Engineering a nanobody against ribosomal protein bS20

The target is bS20, a protein of the small ribosomal subunit of Lacticaseibacillus paracasei. The site is a helical surface where small and hydrophobic side chains lie among arginines and lysines. All structures and binding effects described here are inferred by computation, not observed in experiments.

Target sequence: MPQIKSAIKRVKTQEAARVRNIAQMNAMRTAVKKFKTATEQNADNSQDLYKAAARAIDMANSKGLIKKNKAGRDKSRLSALLNK

Starting nanobody (VHH) sequence: QVQLVETGGGLVQPGGSLRLSCTASGFTVYDHTMNWVRQAPGKGLEWLSGIEKGTNLAYYADSVKGRFTISRDNAKNTLYLQMNSLQPDDTAVYFCARFSDDGKSSAGEYWGQGTQVTVSS

Numbering is sequential along each chain and follows no antibody scheme. At the start, the binder's framework supplies much of the interface: Val37 rests on target Val19, Trp47 covers target Val19, Ile22, Ala23 and Asn26, and Leu45 makes backbone hydrogen bonds to target Glu15 and Arg18. In the binder's CDR2 loop, Leu57 and Tyr59 meet the helix around target Thr30. In CDR3, Phe99 lies against target Val19, Arg20 and Ala23, and Glu109 forms a salt bridge with that arginine. Each step makes replacements in the working design, meaning the best binder so far.

1. The replacement E109Q removes the charge from CDR3 Glu109, the partner of target Arg20. What it produces is unaltered predicted binding, and the working design stands. Gln109 only grazes target Ala16, Ala17 and Arg20, but binder Ser100 and Ser105 gain hydrogen bonds to the arginine, which may compensate for the lost salt bridge.

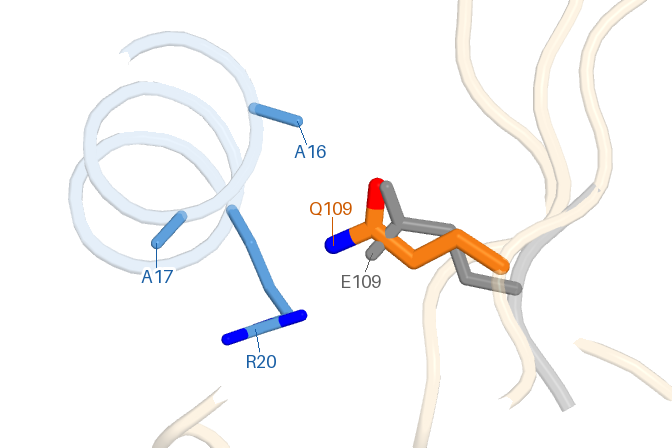
E109Q near target Ala16, Ala17 and Arg20, with the old binder laid onto the new pose, the old side chain gray, the new one orange and target residues blue. Dashes in these pictures mark polar contacts in a single prediction; some don't hold up in repeat predictions, and the text doesn't count them.

2. L57F changes a CDR2 leucine resting on target Thr30, and D102S changes a CDR3 aspartate that brushes target Met59 and Lys63. Given this pair, the variant is expected to surpass the working design in binding, and both replacements are carried forward. Phe57 spans target Thr30, Ala31 and Lys34, Ser102 stays marginal, and binder Tyr60 gains a backbone hydrogen bond to target Asn26. The ring's broader coverage is a plausible cause, although the two replacements are not tested separately.

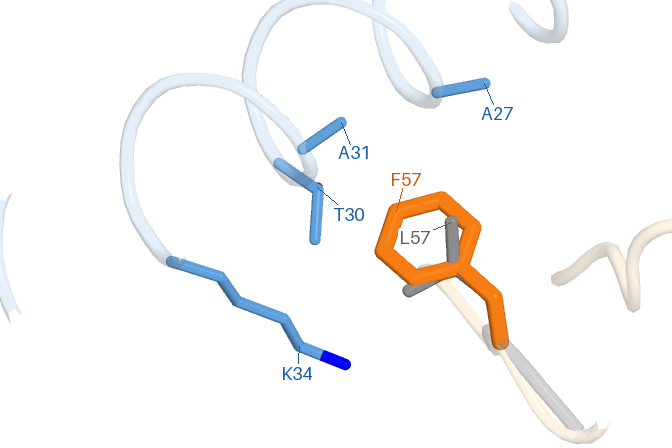
L57F with target Ala27, Thr30, Ala31 and Lys34, the old binder superimposed on the new pose.

3. This step combines V29I, E52M and S102D. Val29 in CDR1 has no lasting target contact, Glu52 in CDR2 forms a salt bridge with target Arg55, and Ser102 skims target Lys63. The variant's computed affinity matches that of the working design, so none is kept. Met52 meets target Ala52 and binder Lys53 gains a backbone hydrogen bond to target Arg55, while binder Phe99 leaves target Ala23. Gains and losses may cancel.

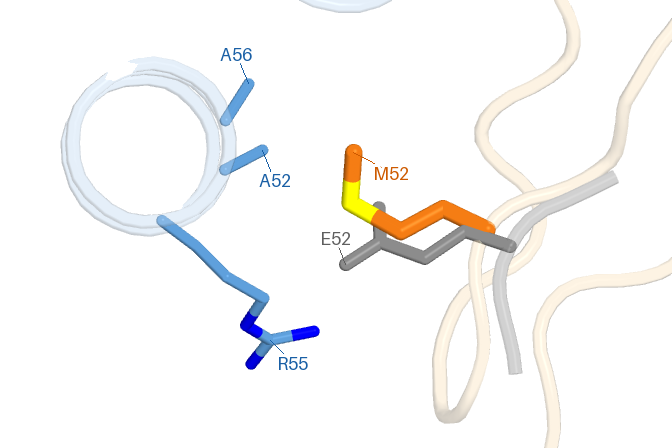
E52M with target Ala52, Arg55 and Ala56.

4. G108E puts an acid in place of a CDR3 glycine that has no stable contact with the target. Introduced into this binder, it is predicted to be neutral for binding and is set aside. Glu108 finds no partner either, suggesting that negative charge alone offers little, even against a basic target.

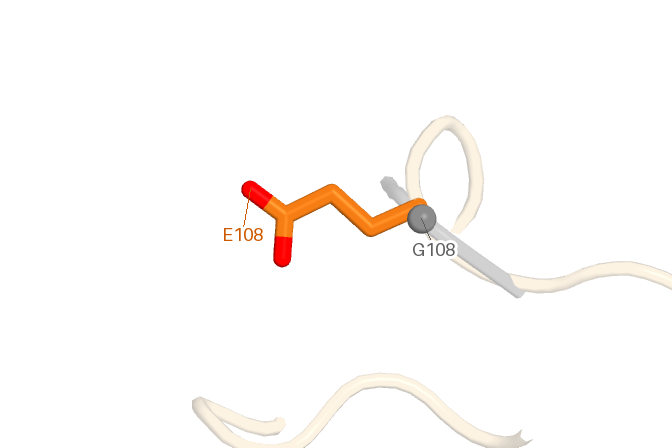
G108E, with no target residue close enough to draw.

5. S105D alters CDR3 Ser105, which lightly touches target Arg20. Modelled affinity is retained, and the working design is unchanged. Asp105 makes no persistent contact, so the arginine's proximity evidently does not ensure a salt bridge.

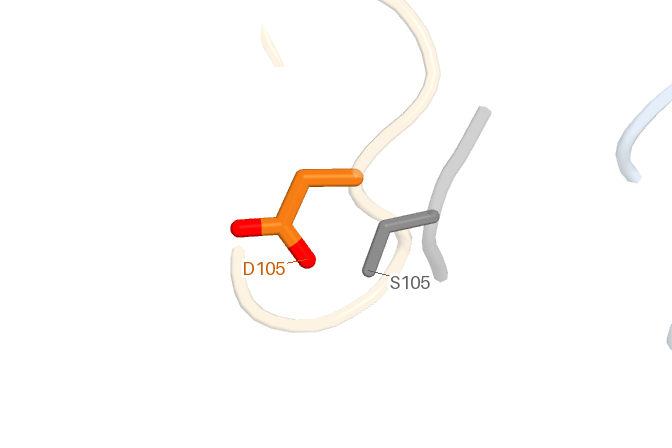
S105D, with no target residue near enough to show.

6. S100D changes a CDR3 serine in glancing contact with target Arg20 and Lys63. Predicted affinity afterward stands below that of the working design, and Ser100 stays. Asp100 engages neither basic residue, binder Phe99 loses target Ala23, and binder Tyr60 loses its bond to target Asn26. An unpaired charge next to the hydrophobic contacts may be costly to accommodate.

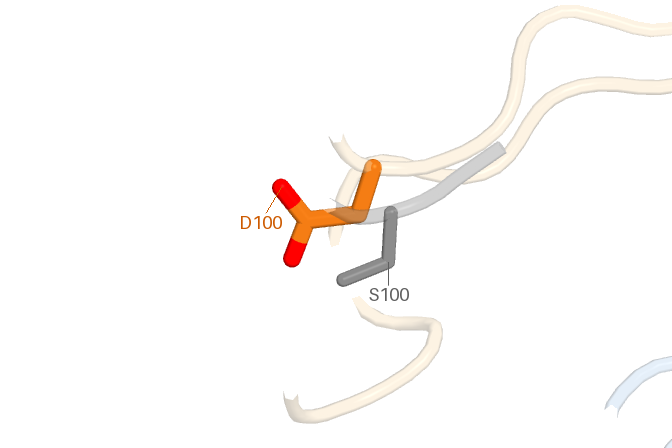
S100D, with no target residue within drawing distance.

7. N35L makes CDR1 Asn35, which just reaches target Ala23, hydrophobic. What it produces in the model is weaker binding, and it is dropped. Leu35 does settle against that alanine, but the pose shifts: binder Phe99 leaves target Val19 and Ala23, and binder Leu45 loses its backbone bond to target Glu15. The new contact appears to displace more useful ones.

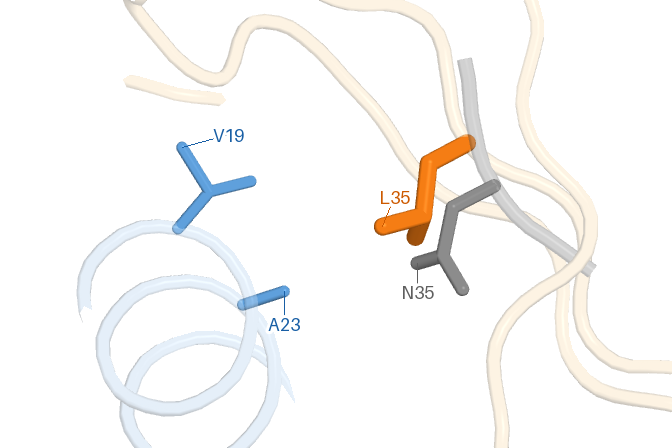
N35L with target Val19 and Ala23.

8. V29I and Y30G alter CDR1 residues that lack steady contacts, while E109D shortens the acid paired with target Arg20. Given these replacements, the variant is expected to fall short of the working design in binding and is discarded. Asp109 keeps the salt bridge and lies against the arginine, and the CDR1 positions remain unengaged. Binder Tyr60 and Phe99 lose their contacts with target Asn26 and Ala23, respectively. Glycine may loosen CDR1, but its effect is not isolated.

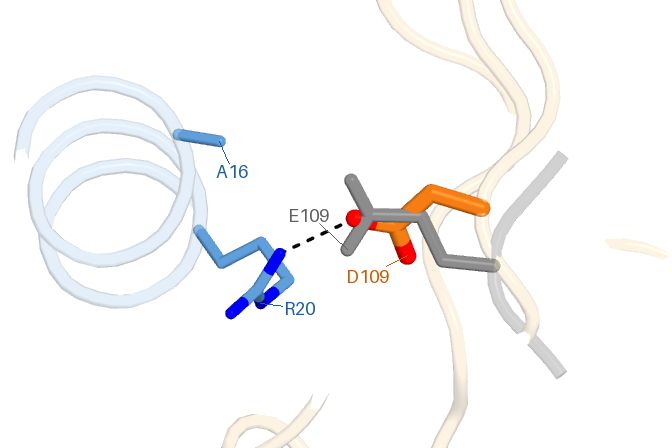
E109D with target Ala16 and Arg20.

9. T33D and S105D add acids at CDR1 Thr33, which has no regular partner, and at Ser105, on the fringe of target Arg20. The variant's predicted affinity matches that of the working design, which stays in place. Asp33 forms a salt bridge with target Arg55, while Asp105 only grazes target Arg20. The bridge may be offset by the loss of binder Val37's packing and binder Tyr60's hydrogen bond.

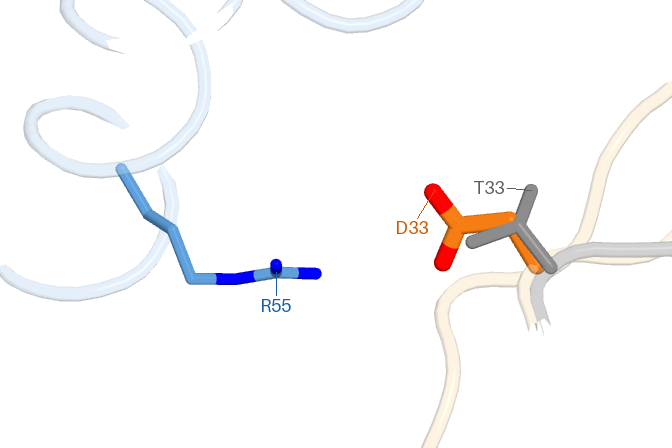
T33D with target Arg55.

10. K53G, A58T and S105D come together. In CDR2, Lys53 has no lasting contact and Ala58 brushes target Thr30 and Lys34, while Ser105 in CDR3 skims target Arg20. Introduced into this binder, the set is a slight improvement for predicted binding, and all three are carried forward. Thr58 makes a backbone hydrogen bond to target Lys34, whereas Gly53 and Asp105 add no contacts. A small adjustment of the CDR2 backbone may be responsible, but no single replacement can take the credit.

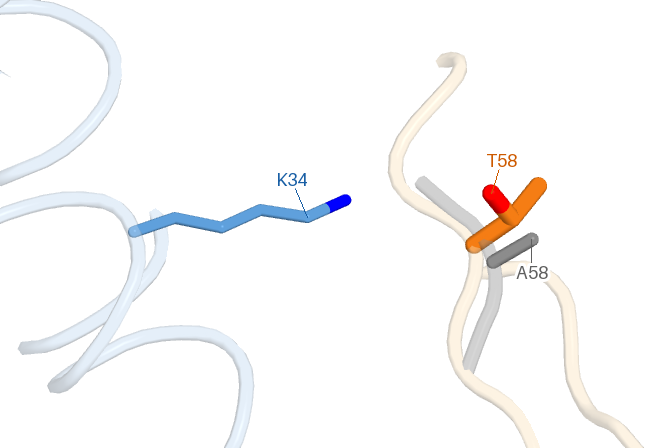
A58T with target Lys34.

11. S106T adds a methyl group to CDR3 Ser106, at the edge of target Arg20. Computed affinity is retained, and the replacement is not adopted. Thr106 grazes target Thr13 instead, and binder Trp111 reaches target Val19. The position seems too peripheral for so small a change to matter.

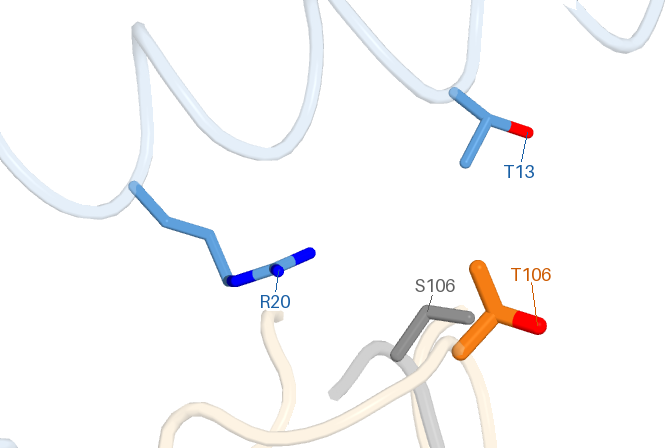
S106T with target Thr13 and Arg20.

12. K104S removes a CDR3 lysine that brushes target Arg20 and Ser62, and E109D shortens that arginine's salt-bridge partner. Predicted affinity stands level with that of the working design, so neither is kept. Ser104 has no stable contact, while Asp109 preserves the bridge and rests on the arginine. Either length of acid appears workable.

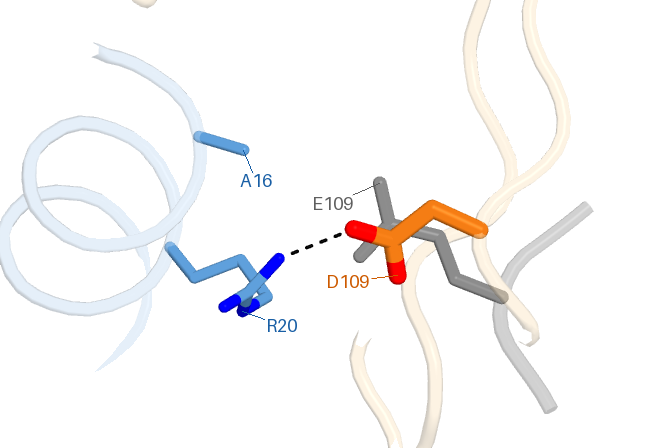
E109D beside target Ala16 and Arg20.

13. F57W enlarges the CDR2 ring that now covers target Ala27, Thr30, Ala31 and Lys34. What it produces is weaker predicted binding, and Phe57 stays. Trp57 keeps target Ala31 and Lys34 and reaches Leu49, but gives up Ala27 and Thr30. The pose shifts, breaking the links from binder Glu52, Tyr60 and Asp62 to target Arg55, Asn26 and Arg29, respectively. The indole is probably too large to fit without moving the binder.

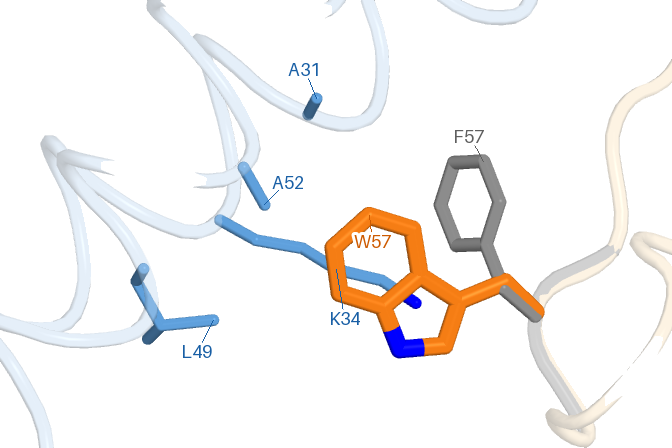
F57W with target Ala31, Lys34, Leu49 and Ala52, the old binder superimposed on the new pose.

14. F57I exchanges the same ring, on the same helical patch, for a branched aliphatic side chain. Given this replacement, the variant is expected to fall far short of the working design in binding and is rejected. Ile57 holds no steady contact, and the binder also loses Glu52's bridge to target Arg55 and Leu45's bond to target Glu15. Hydrophobicity alone seems insufficient, since isoleucine lacks the reach and flat face of phenylalanine.

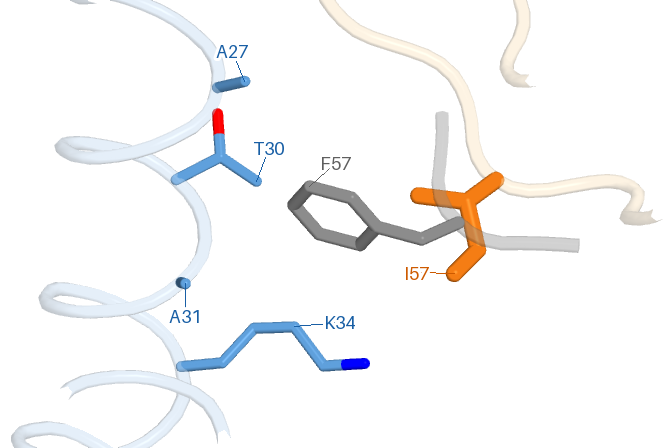
F57I with target Ala27, Thr30, Ala31 and Lys34.

15. T55D in CDR2 joins G103D and S106W in CDR3. The old residues make only light contacts: Thr55 with target Arg55, Gly103 with target Arg20, Asn21 and Lys63, and Ser106 with target Arg20. The variant's modelled affinity is decreased, and the working design stands. Trp106 lies against target Thr13 and Arg20, but neither aspartate forms a salt bridge. Binder Glu52, Phe57 and Tyr60 lose their contacts with target Arg55, Ala27 and Asn26, respectively. Disruption around CDR2 may outweigh the new packing, though which replacement causes it is unclear.

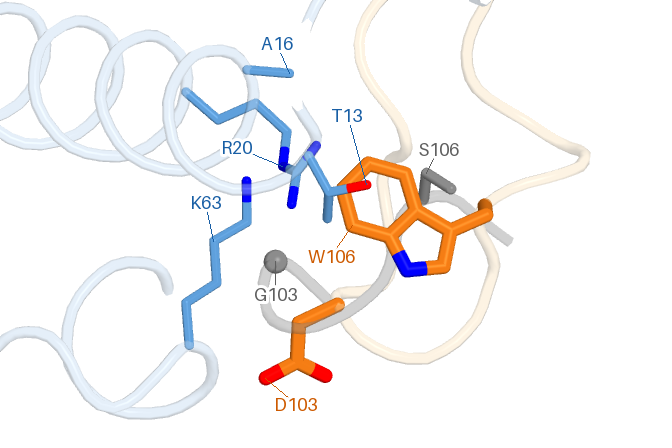
S106W and G103D with target Thr13, Ala16, Arg20 and Lys63.

16. E52M, now made alone, replaces the CDR2 glutamate bridged to target Arg55. Introduced into this binder, it is a predicted improvement for binding and enters the working design. Met52 nestles against target Ala52, Arg55 and Ala56. Binder Gly53 gains a backbone hydrogen bond to that arginine, and binder Phe57 trades target Ala27 for Ala52. Covering this largely nonpolar patch appears to be worth more than the salt bridge. The neutral result in step 3 suggests that the benefit depends on the accompanying sequence.

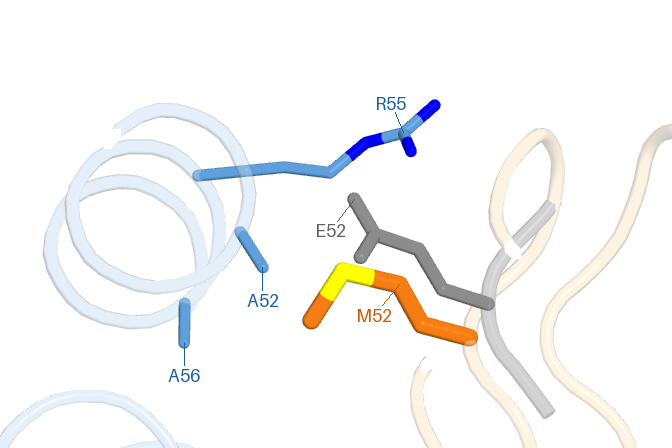
E52M beside target Ala52, Arg55 and Ala56.

17. T33D changes CDR1 Thr33, which now grazes target Met59. Predicted affinity is retained, and the threonine stays. Asp33 again pairs with target Arg55, but binder Met52 loses target Ala52, binder Val37 leaves target Val19, and binder Leu45 loses its bond to target Arg18. As in step 9, the bridge seems to come at the expense of other contacts.

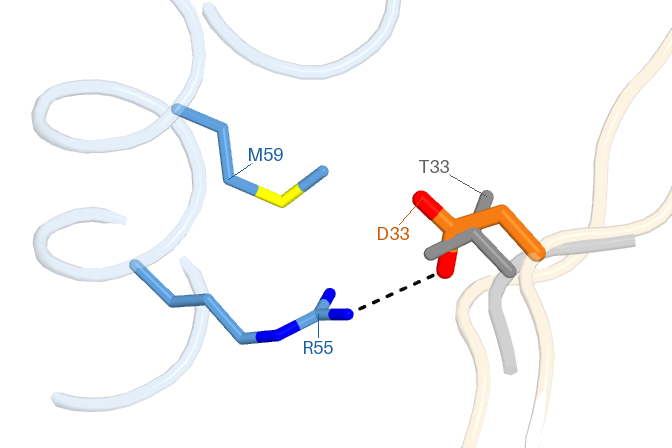
T33D with target Arg55 and Met59.

18. T55S trims a CDR2 threonine that brushes target Arg55, and E109D shortens the acid bridged to target Arg20. Computed affinity stands level with that of the working design, and neither is adopted. Ser55 has no persistent contact, while Asp109 maintains the bridge and adds packing on the arginine. Further contacts, including a hydrogen bond from binder Ser102 to target Ser62, bring no evident benefit, for reasons the contacts do not reveal.

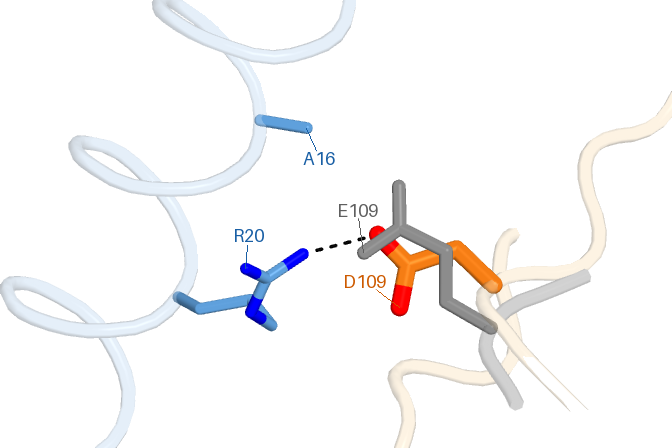
E109D near target Ala16 and Arg20.

19. G54A adds a methyl group to CDR2 Gly54, which lightly touches target Arg55. What it produces is unaltered predicted binding, so the glycine remains. Ala54 also only skims the arginine, suggesting that the methyl group is tolerated but has little to cover.

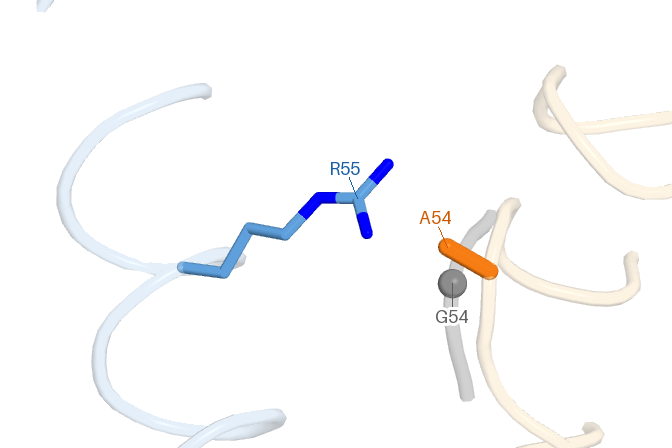
G54A with target Arg55.

The best design overall is the one from step 16. It carries E52M, K53G, L57F, A58T, D102S and S105D, and is predicted to bind far better than the starting nanobody, with a confidently modelled interface.

Final sequence: QVQLVETGGGLVQPGGSLRLSCTASGFTVYDHTMNWVRQAPGKGLEWLSGIMGGTNFTYYADSVKGRFTISRDNAKNTLYLQMNSLQPDDTAVYFCARFSDSGKDSAGEYWGQGTQVTVSS

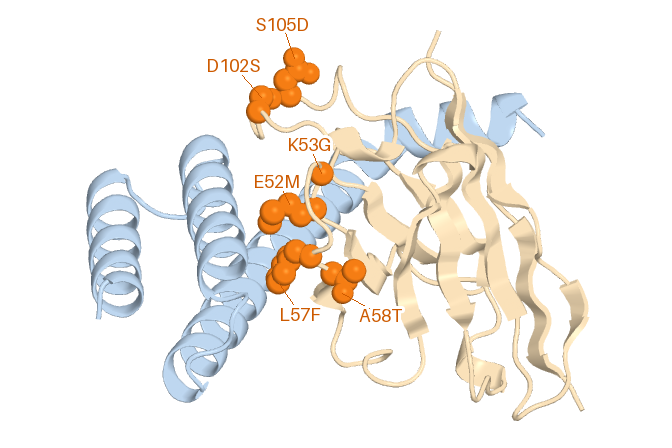
The whole final complex, with the target pale blue, the binder pale orange and side chains that differ from the start as orange spheres.

Against this target, the predictions favor well-fitted hydrophobic side chains in CDR2. Binder position 57 does best with phenylalanine, covering target Thr30, Ala31, Lys34 and Ala52. Position 52 favors methionine against target Ala52, Arg55 and Ala56, at least in the final sequence. Around them, binder Gly53, Thr58 and Tyr60 make backbone hydrogen bonds to target Arg55, Lys34 and Asn26, respectively.

The favored design also keeps the binder's hydrophobic and aromatic residues Val37, Leu45, Trp47, Tyr59 and Phe99 along the target helix from Glu15 to Thr30, although none of these is varied. At binder position 109, either acid pairs with target Arg20, and glutamine is tolerated.

The predictions disfavor tryptophan and especially isoleucine at binder position 57, leucine at 35 and aspartate at 100. Extra acids bring no dependable gain despite the target's positive charge, and new packing tends to be unhelpful when it shifts the pose away from established contacts.